# Editing a nanobody against a phage protein

The target was a phage protein, possibly a single domain of it: MNDQQIEKEIAANGKTAARVTPEHIASIIASEHYFTAADGARFAHVQRSETYSVKIPDQPDELELLTFCVLVLKNGFTVTGESACASPENFDEEIGRKIARQNAVNKIWMLEGYLLKQKLSEQ

The starting nanobody, numbered sequentially along its chain, was: QVQLQESGGGLVQAGGSLRLSCVASGRISISAMVVWFRQAPGKERKFVAAILGDIIGYAESVKGRFTISRDNAKNTVHLQMNSLKPEDTAVYYCHSYDSKTKGDYWGKGTQVTVSS

Predicted starting complex, target first:
Amino acid sequence: MNDQQIEKEIAANGKTAARVTPEHIASIIASEHYFTAADGARFAHVQRSETYSVKIPDQPDELELLTFCVLVLKNGFTVTGESACASPENFDEEIGRKIARQNAVNKIWMLEGYLLKQKLSEQ
Amino acid sequence: QVQLQESGGGLVQAGGSLRLSCVASGRISISAMVVWFRQAPGKERKFVAAILGDIIGYAESVKGRFTISRDNAKNTVHLQMNSLKPEDTAVYYCHSYDSKTKGDYWGKGTQVTVSS
């Protein structure tokens, strides 16, 4: 059952009390940013060194397998999500980004649910 | 194999502007880091500016004067250089590192000369 079908079922059953919706979650994300741990380490190294190669000697290869997603919310709050691949041969950049994003979005659901409960408790 | 080619260098008077381009052939990851370096005669190669996705960094000596950007559709990175000074005189190199292939790619460089 997709989100639209769930929304129609809720309205048809008269269940219109306040709730967090997928549309609300999507609406409060201002920007999204992706990088691997290796990308971050390389960028930081280049920025600090000014005179060195972009390669970092002895950087662990495992850093290439960790993908970060940072979501910036419209109120300025940030959430992160991560995806770690167990082996290099299974690494896929697009899949890693999707998983990392979903993990960040899951945190937003929890935050917005808490906020809604807090607001209702003040009524 | 990725090949990088710089263009846009030349002779310009102090206070002038130049726009450098770095065109890549081959496959560059959308997350690939591209760095501009410069090398003055007898000096070591120094960092100028970097771009990684939407993350941008500059050397302190060029902040406010230089702007790096990427055109993914044309597989090109640009360096807009404004308010040029004689100390900006150098050969400018673009560099790309591909983390998947572990490839370390350099262009041949383009000369920038700023006369006083």

Every structure and binding change described here came from computation, with nothing measured at the bench.

## p.Ile30His and p.Ile56Phe

Under p.Ile30His and p.Ile56Phe, predicted affinity hardly moved, and the starting design remained the incumbent. In CDR1, Ile30 had rested against target Glu93 and Arg97, whereas histidine found no lasting partner. CDR2 position 56 only grazed target Phe43 with either side chain. Binder His95 gained a hydrogen bond to target Arg42, perhaps offsetting the lost packing.

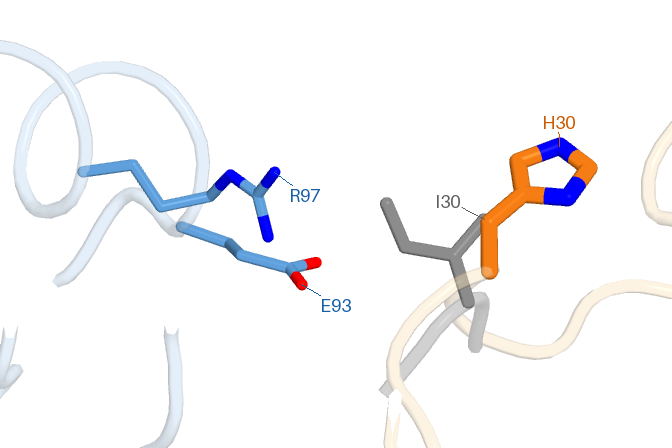
The p.Ile30His edit beside target Glu93 and Arg97, with old side chains gray, new ones orange and target residues blue. These views use one predicted model apiece and draw its polar contacts as dashes; the text follows the consensus of the predictions, so the two can differ.

## p.Leu52Tyr and p.Ser99Lys

Together, p.Leu52Tyr and p.Ser99Lys pushed predicted binding downward, and the candidate could not be placed reliably. CDR2 Leu52 had lain against target Asp39 and Phe43, where tyrosine may have been too bulky. CDR3 Ser99 had brushed target Arg42 and Glu64, so lysine risked repulsion as well as attraction.

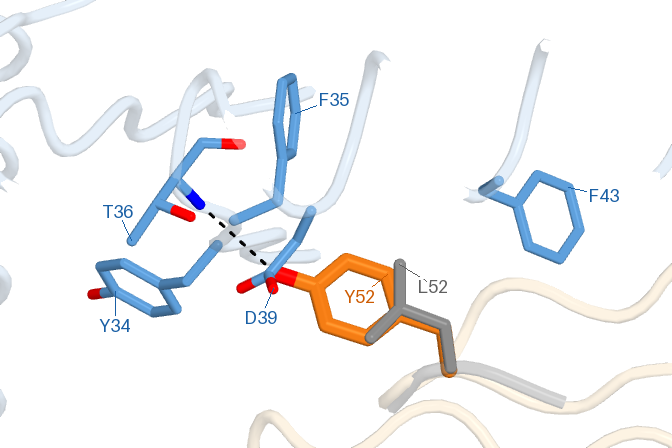
The p.Leu52Tyr edit near target Asp39 and Phe43.

## p.Gly53Glu and p.Asp54Asn

Given p.Gly53Glu and p.Asp54Asn in CDR2, modelled binding rose, and this candidate became the incumbent. Where glycine had made no stable contact, Glu53 formed a salt bridge with target Arg97, despite nearby target Glu93. Asn54 kept aspartate's hydrogen bond and packing with target His33 and added a bond to the target Glu32 backbone, plausibly because an amide can donate hydrogen bonds. Either edit could have supplied the gain.

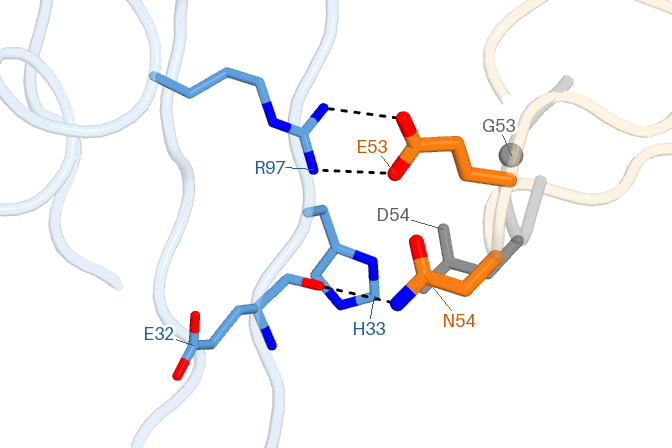
The p.Gly53Glu and p.Asp54Asn edits with target Glu32, His33 and Arg97.

## p.Asn54Gly and p.Ile56Tyr

For p.Asn54Gly with p.Ile56Tyr, the computed call was poorer binding. Glycine gave up the hydrogen bonds to target Glu32 and His33, and binder Ile55 came away from target Phe43. Tyr56, like isoleucine, merely skimmed that ring, making the missing asparagine the likelier cause.

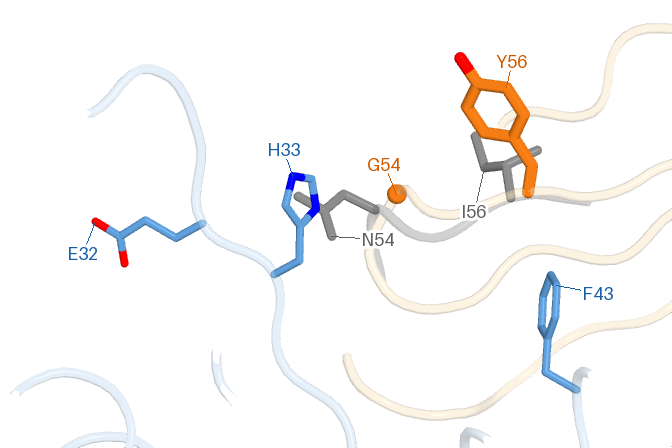
The p.Asn54Gly and p.Ile56Tyr edits with target Glu32, His33 and Phe43.

## p.Gly103Glu and p.Asp104Glu

The bottom line on p.Gly103Glu and p.Asp104Glu was improved predicted binding, and both were carried forward. CDR3 position 103 had no persistent contact before or after. The longer Glu104 still lay against target Lys55 but traded aspartate's salt bridge there for a hydrogen bond to target Ser53. Binder Ser31 and Lys100 lost their polar links to target Glu93, so the contacts did not readily explain the gain.

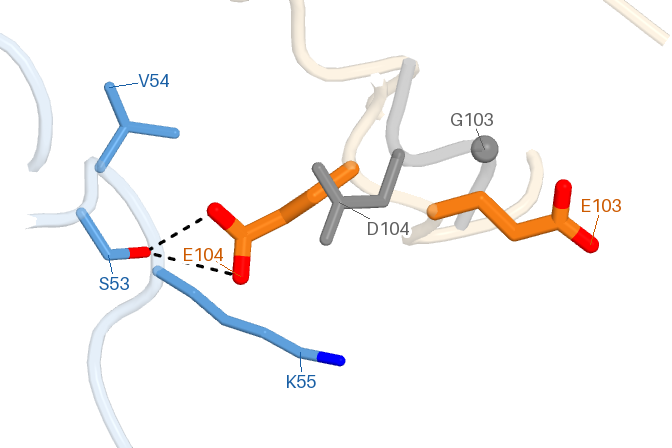
The p.Gly103Glu and p.Asp104Glu edits with target Ser53, Val54 and Lys55.

## p.Ile30Arg and p.Ser31Thr

The pair p.Ile30Arg and p.Ser31Thr made predicted binding essentially no different, and neither was kept. Both original CDR1 residues had only glanced off target Glu93. Thr31 now packed against it and formed a hydrogen bond, while Arg30 approached the similarly charged target Arg97. The effects may have cancelled.

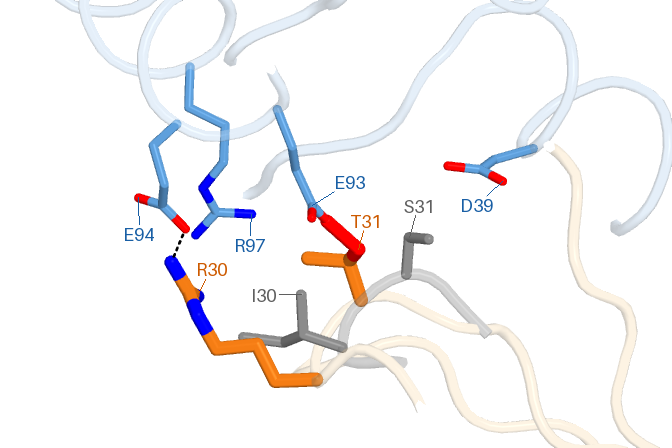
The p.Ile30Arg and p.Ser31Thr edits with target Asp39, Glu93, Glu94 and Arg97.

## p.Ile28Leu, p.Ile30Arg, p.Gly57Gln and p.His95Asp

Under p.Ile28Leu, p.Ile30Arg, p.Gly57Gln and p.His95Asp, modelled affinity moved upward, giving a new incumbent. Position 28 stayed off the interface. Arg30, though still near target Arg97, this time formed a salt bridge with target Glu94. In CDR2, Gln57 turned glycine's marginal contacts into packing on target Phe43 and a hydrogen bond to target Gln47.

In CDR3, Asp95 retained histidine's contact with target Val54 and added a hydrogen bond to its backbone, whose exposed amide would suit a carboxylate. Binder Met33 and Val35 also closed against that valine. No single edit could be credited.

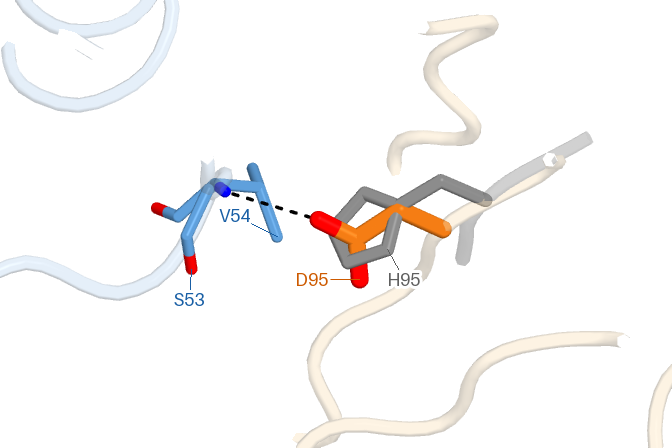
The p.His95Asp edit beside target Ser53 and Val54.

## p.Arg30His, p.Ile51Thr, p.Ile55Pro and p.Tyr97Leu

Combined, p.Arg30His, p.Ile51Thr, p.Ile55Pro and p.Tyr97Leu pushed predicted binding sharply downward. His30 lost the salt bridge to target Glu94, and Thr51 lost a faint touch on target Phe43. CDR2 Ile55 had nestled against target His33, Phe35 and Phe43, all of which proline abandoned. In CDR3, Leu97 kept tyrosine's contact with target Lys55 but exchanged target Arg42 for Val54. Uncovering the aromatic patch was probably costly.

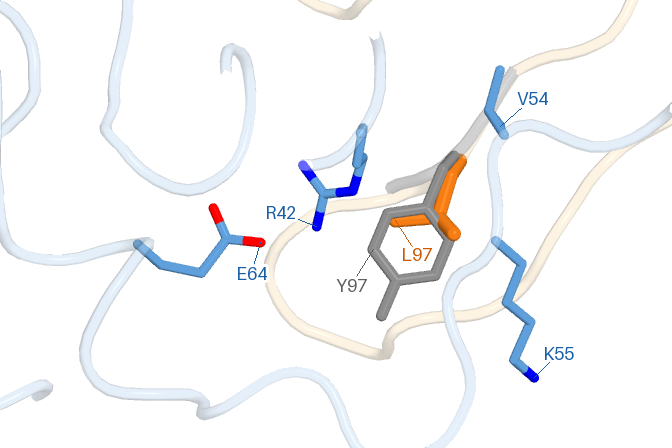
The p.Tyr97Leu edit with target Arg42, Val54, Lys55 and Glu64.

## p.Ser31Asn, p.Tyr97Arg, p.Ser99Trp and p.Glu104Asp

Given p.Ser31Asn, p.Tyr97Arg, p.Ser99Trp and p.Glu104Asp, computed binding dropped steeply. The nanobody shifted, with Asn31 bonding to target Arg97 as well as Glu93, and position 99 moving from target Glu64 to Phe91. The binder's new arginine put positive charge against target Arg42, where tyrosine had packed. Asp104 paired with that same target arginine, forfeiting hydrogen bonds to target Ser53 and Val54. The new contacts apparently could not replace the grip on that loop.

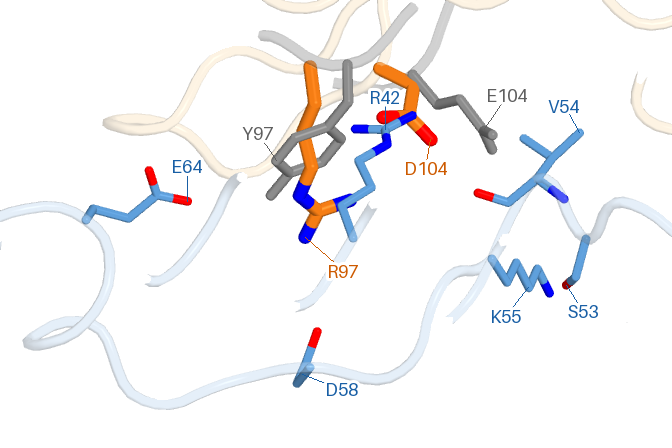
The p.Tyr97Arg and p.Glu104Asp edits with target Arg42, Ser53, Val54 and Lys55.

## p.Asn54Gln, p.Tyr58Asn, p.Tyr97Gln and p.Glu104Pro

For p.Asn54Gln, p.Tyr58Asn, p.Tyr97Gln and p.Glu104Pro, the prediction was much weaker binding, with no trustworthy binding mode. Binder Tyr58 had made no regular contact, but the other edits touched working positions. Gln54 lengthened the amide serving target Glu32 and His33, Gln97 removed the ring against target Arg42 and Lys55, and Pro104 lacked a polar side chain for the target Ser53–Val54 loop. Any might have contributed.

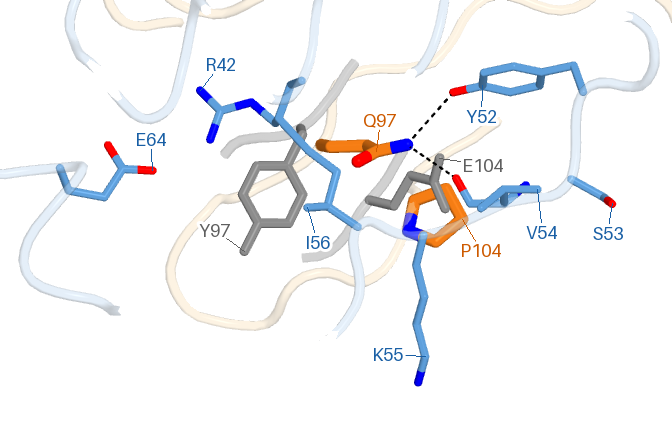
The p.Tyr97Gln and p.Glu104Pro edits with target Arg42, Ser53, Val54 and Lys55.

## p.Ile55Val, p.Gln57Tyr, p.Ser99Arg and p.Glu104Trp

The net result of p.Ile55Val, p.Gln57Tyr, p.Ser99Arg and p.Glu104Trp was far poorer predicted binding, again without a dependable placement. Valine shortened the side chain on the target's aromatic patch, and tyrosine replaced the amide bonded to target Gln47. Arginine beside target Glu64 looked electrostatically reasonable, but it and Trp104 added considerable bulk to CDR3. Crowding and the loss of Glu104's hydrogen bonds were both plausible causes.

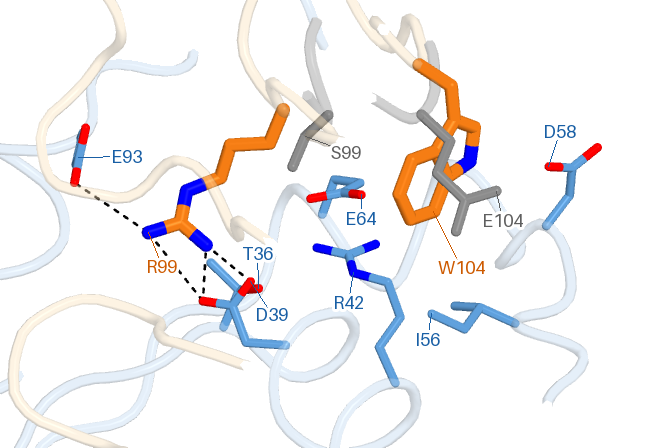
The p.Ser99Arg and p.Glu104Trp edits with target Asp39, Arg42, Asp58 and Glu64.

## p.Met33Leu, p.Val35Met, p.Ala50Tyr and p.Glu53Val

The edits p.Met33Leu, p.Val35Met, p.Ala50Tyr and p.Glu53Val made modelled binding much weaker and left the docking uncertain. Binder Met33, Val35 and Ala50 had formed a nonpolar surface against target Phe43, Val46 and Val54. Branching at 33 and extra volume at 35 and 50 may have spoiled that fit, while Val53 could not preserve the salt bridge to target Arg97.

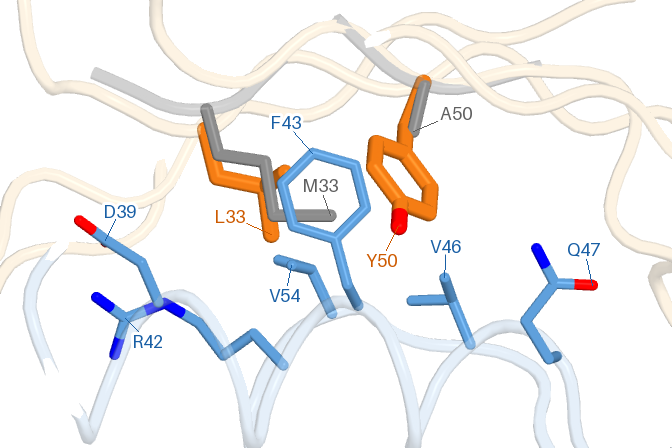
The p.Met33Leu and p.Ala50Tyr edits, overlaid on the incumbent's pose, near target Arg42, Phe43, Val46 and Val54.

## p.Val35Ala and p.Ser99Met

Under p.Val35Ala and p.Ser99Met, predicted affinity fell a long way, and no convincing complex emerged. Binder Val35 had spanned target Val46 and Val54, so alanine probably left a gap. Methionine also replaced a small polar residue against target Glu64 with a long, greasy one. Their effects could not be separated.

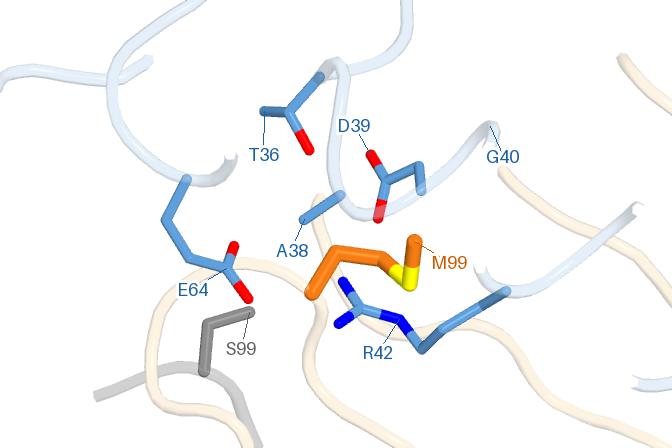
The p.Ser99Met edit, overlaid on the incumbent's pose, near target Asp39, Arg42 and Glu64.

## p.Ser29Ala, p.Asn54Gly, p.Ile55Lys and p.Ser99Met

Collectively, p.Ser29Ala, p.Asn54Gly, p.Ile55Lys and p.Ser99Met drove computed binding far downward. In CDR1, Ala29 lost only a fleeting contact with target Glu93, while Met99 kept target Glu64 and reached target Phe91. The heavier damage seemed to lie in CDR2, where Gly54 again shed its hydrogen bonds and Lys55 held on to target Phe43 but not His33 or Phe35.

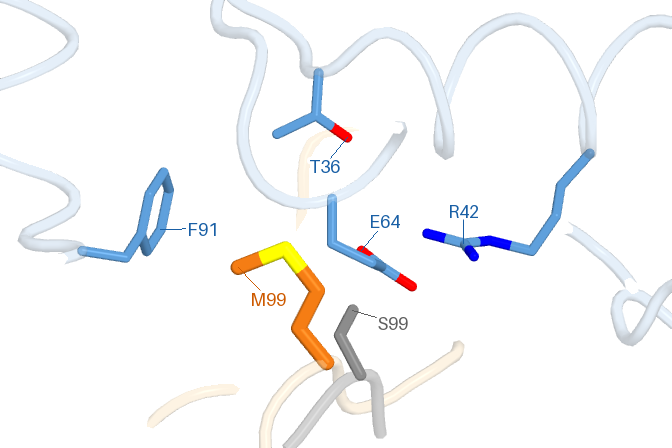
The p.Ser99Met edit with target Thr36, Arg42, Glu64 and Phe91.

## p.Ile55Gln and p.Ser96Asn

Given p.Ile55Gln and p.Ser96Asn, predicted binding dropped heavily. Gln55 exchanged isoleucine's packing on the target rings for a hydrogen bond to the target Tyr34 backbone, seemingly a poor trade. CDR3 Asn96 lost serine's slight contact with target Val54. Binder Met33 and Asp95 also lost their packing and hydrogen bond there, respectively, so the damage may have spread beyond CDR2.

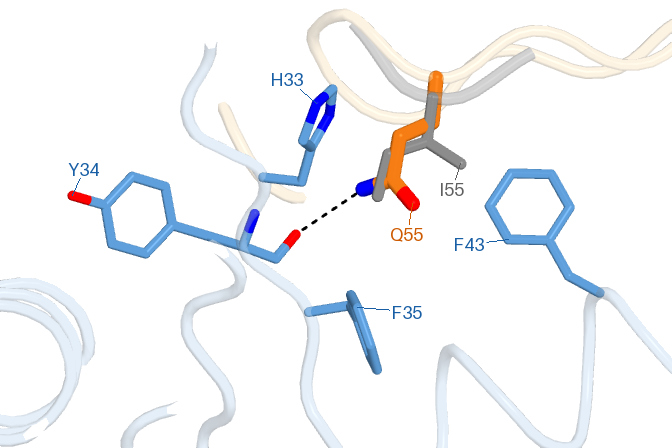
The p.Ile55Gln edit with target His33, Tyr34, Phe35 and Phe43.

## p.Ser29His and p.Gln57Phe

For p.Ser29His with p.Gln57Phe, the computed call was no real difference, and the incumbent stood. His29 remained peripheral to target Glu93. Phe57 gave up the hydrogen bond to target Gln47 but lay against both it and target Phe43, suggesting that packing could substitute here.

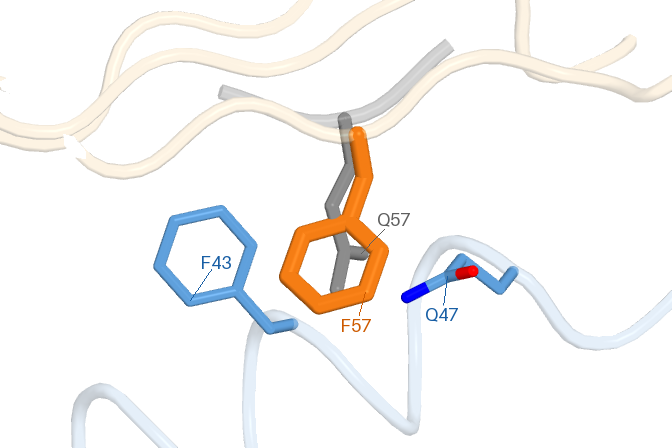
The p.Gln57Phe edit with target Phe43 and Gln47.

## p.Arg30Lys, p.Met33Trp, p.Asn54Ala and p.Ile55Leu

The upshot of p.Arg30Lys, p.Met33Trp, p.Asn54Ala and p.Ile55Leu was much poorer predicted binding, with the nanobody's position unresolved. Lys30 preserved the charge facing target Glu94, and Leu55 stayed hydrophobic but changed shape. More suspect were the rigid tryptophan, where methionine had fitted among target Arg42, Phe43 and Val54, and the alanine, which removed the amide bonded to target Glu32 and His33.

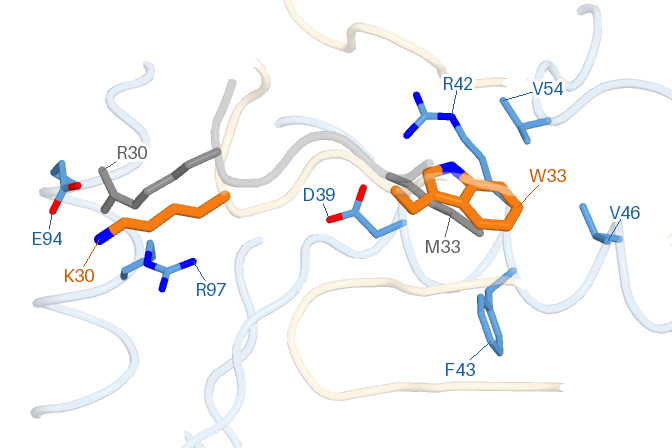
The p.Arg30Lys and p.Met33Trp edits with target Arg42, Phe43, Val54, Glu94 and Arg97.

## p.Arg30Ser, p.Glu53Gly, p.Gln57Gly and p.Asp95His

The set p.Arg30Ser, p.Glu53Gly, p.Gln57Gly and p.Asp95His made modelled binding weaker. Ser30 and Gly53 lost the salt bridges to target Glu94 and Arg97, and Gly57 scarcely reached target Phe43 or Gln47. His95 still leaned on target Val54, but neither it nor binder Glu104 bonded to that backbone. This supported the collective value of these polar contacts.

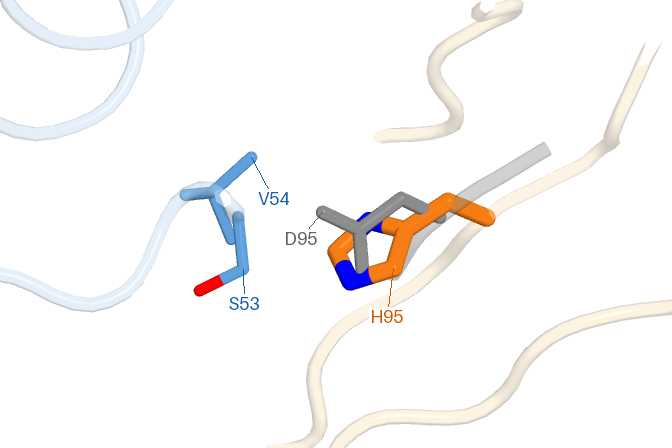
The p.Asp95His edit beside target Ser53 and Val54.

## The final design and the target's preferences

The best design carried p.Ile28Leu, p.Ile30Arg, p.Gly53Glu, p.Asp54Asn, p.Gly57Gln, p.His95Asp, p.Gly103Glu and p.Asp104Glu. It was predicted to bind far better than the start, with moderate confidence in its interface.

Its sequence was: QVQLQESGGGLVQAGGSLRLSCVASGRLSRSAMVVWFRQAPGKERKFVAAILENIIQYAESVKGRFTISRDNAKNTVHLQMNSLKPEDTAVYYCDSYDSKTKEEYWGKGTQVTVSS

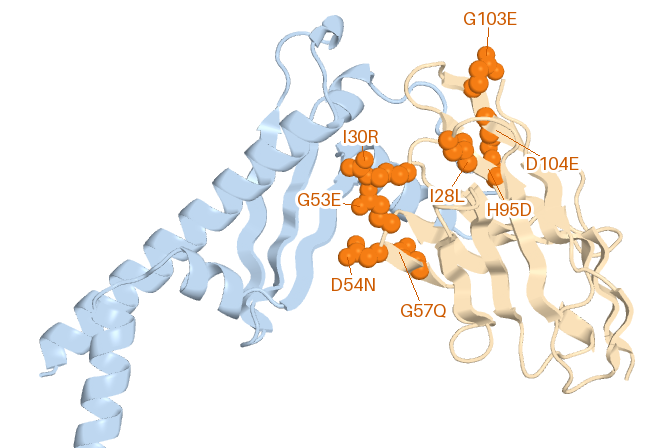
The final complex, with the target pale blue, the binder pale orange and side chains that differ from the start as orange spheres.

The predictions favored a closely fitted nonpolar center: binder Met33, Val35, Ala50 and Leu52 against the surface formed by target Phe43, Val46 and Val54, and Ile55 against target His33, Phe35 and Phe43. Framework Phe37, Phe47 and Trp106 extended that packing, and binder Tyr97 covered target Arg42 and Lys55.

Around this center, they favored well-placed polar groups: binder Asn54 for target Glu32 and His33, acidic residues at 95 and 104 for the target Ser53–Val54 loop (glutamate at 104), and binder Arg30 and Glu53 opposite target Glu94 and Arg97. Binder position 57 accepted glutamine or phenylalanine against target Phe43 and Gln47.

Although the edits always came in groups, the predictions argued against resizing the central side chains, replacing binder Ile55 or Tyr97, stripping the amide from Asn54, or enlarging Ser99.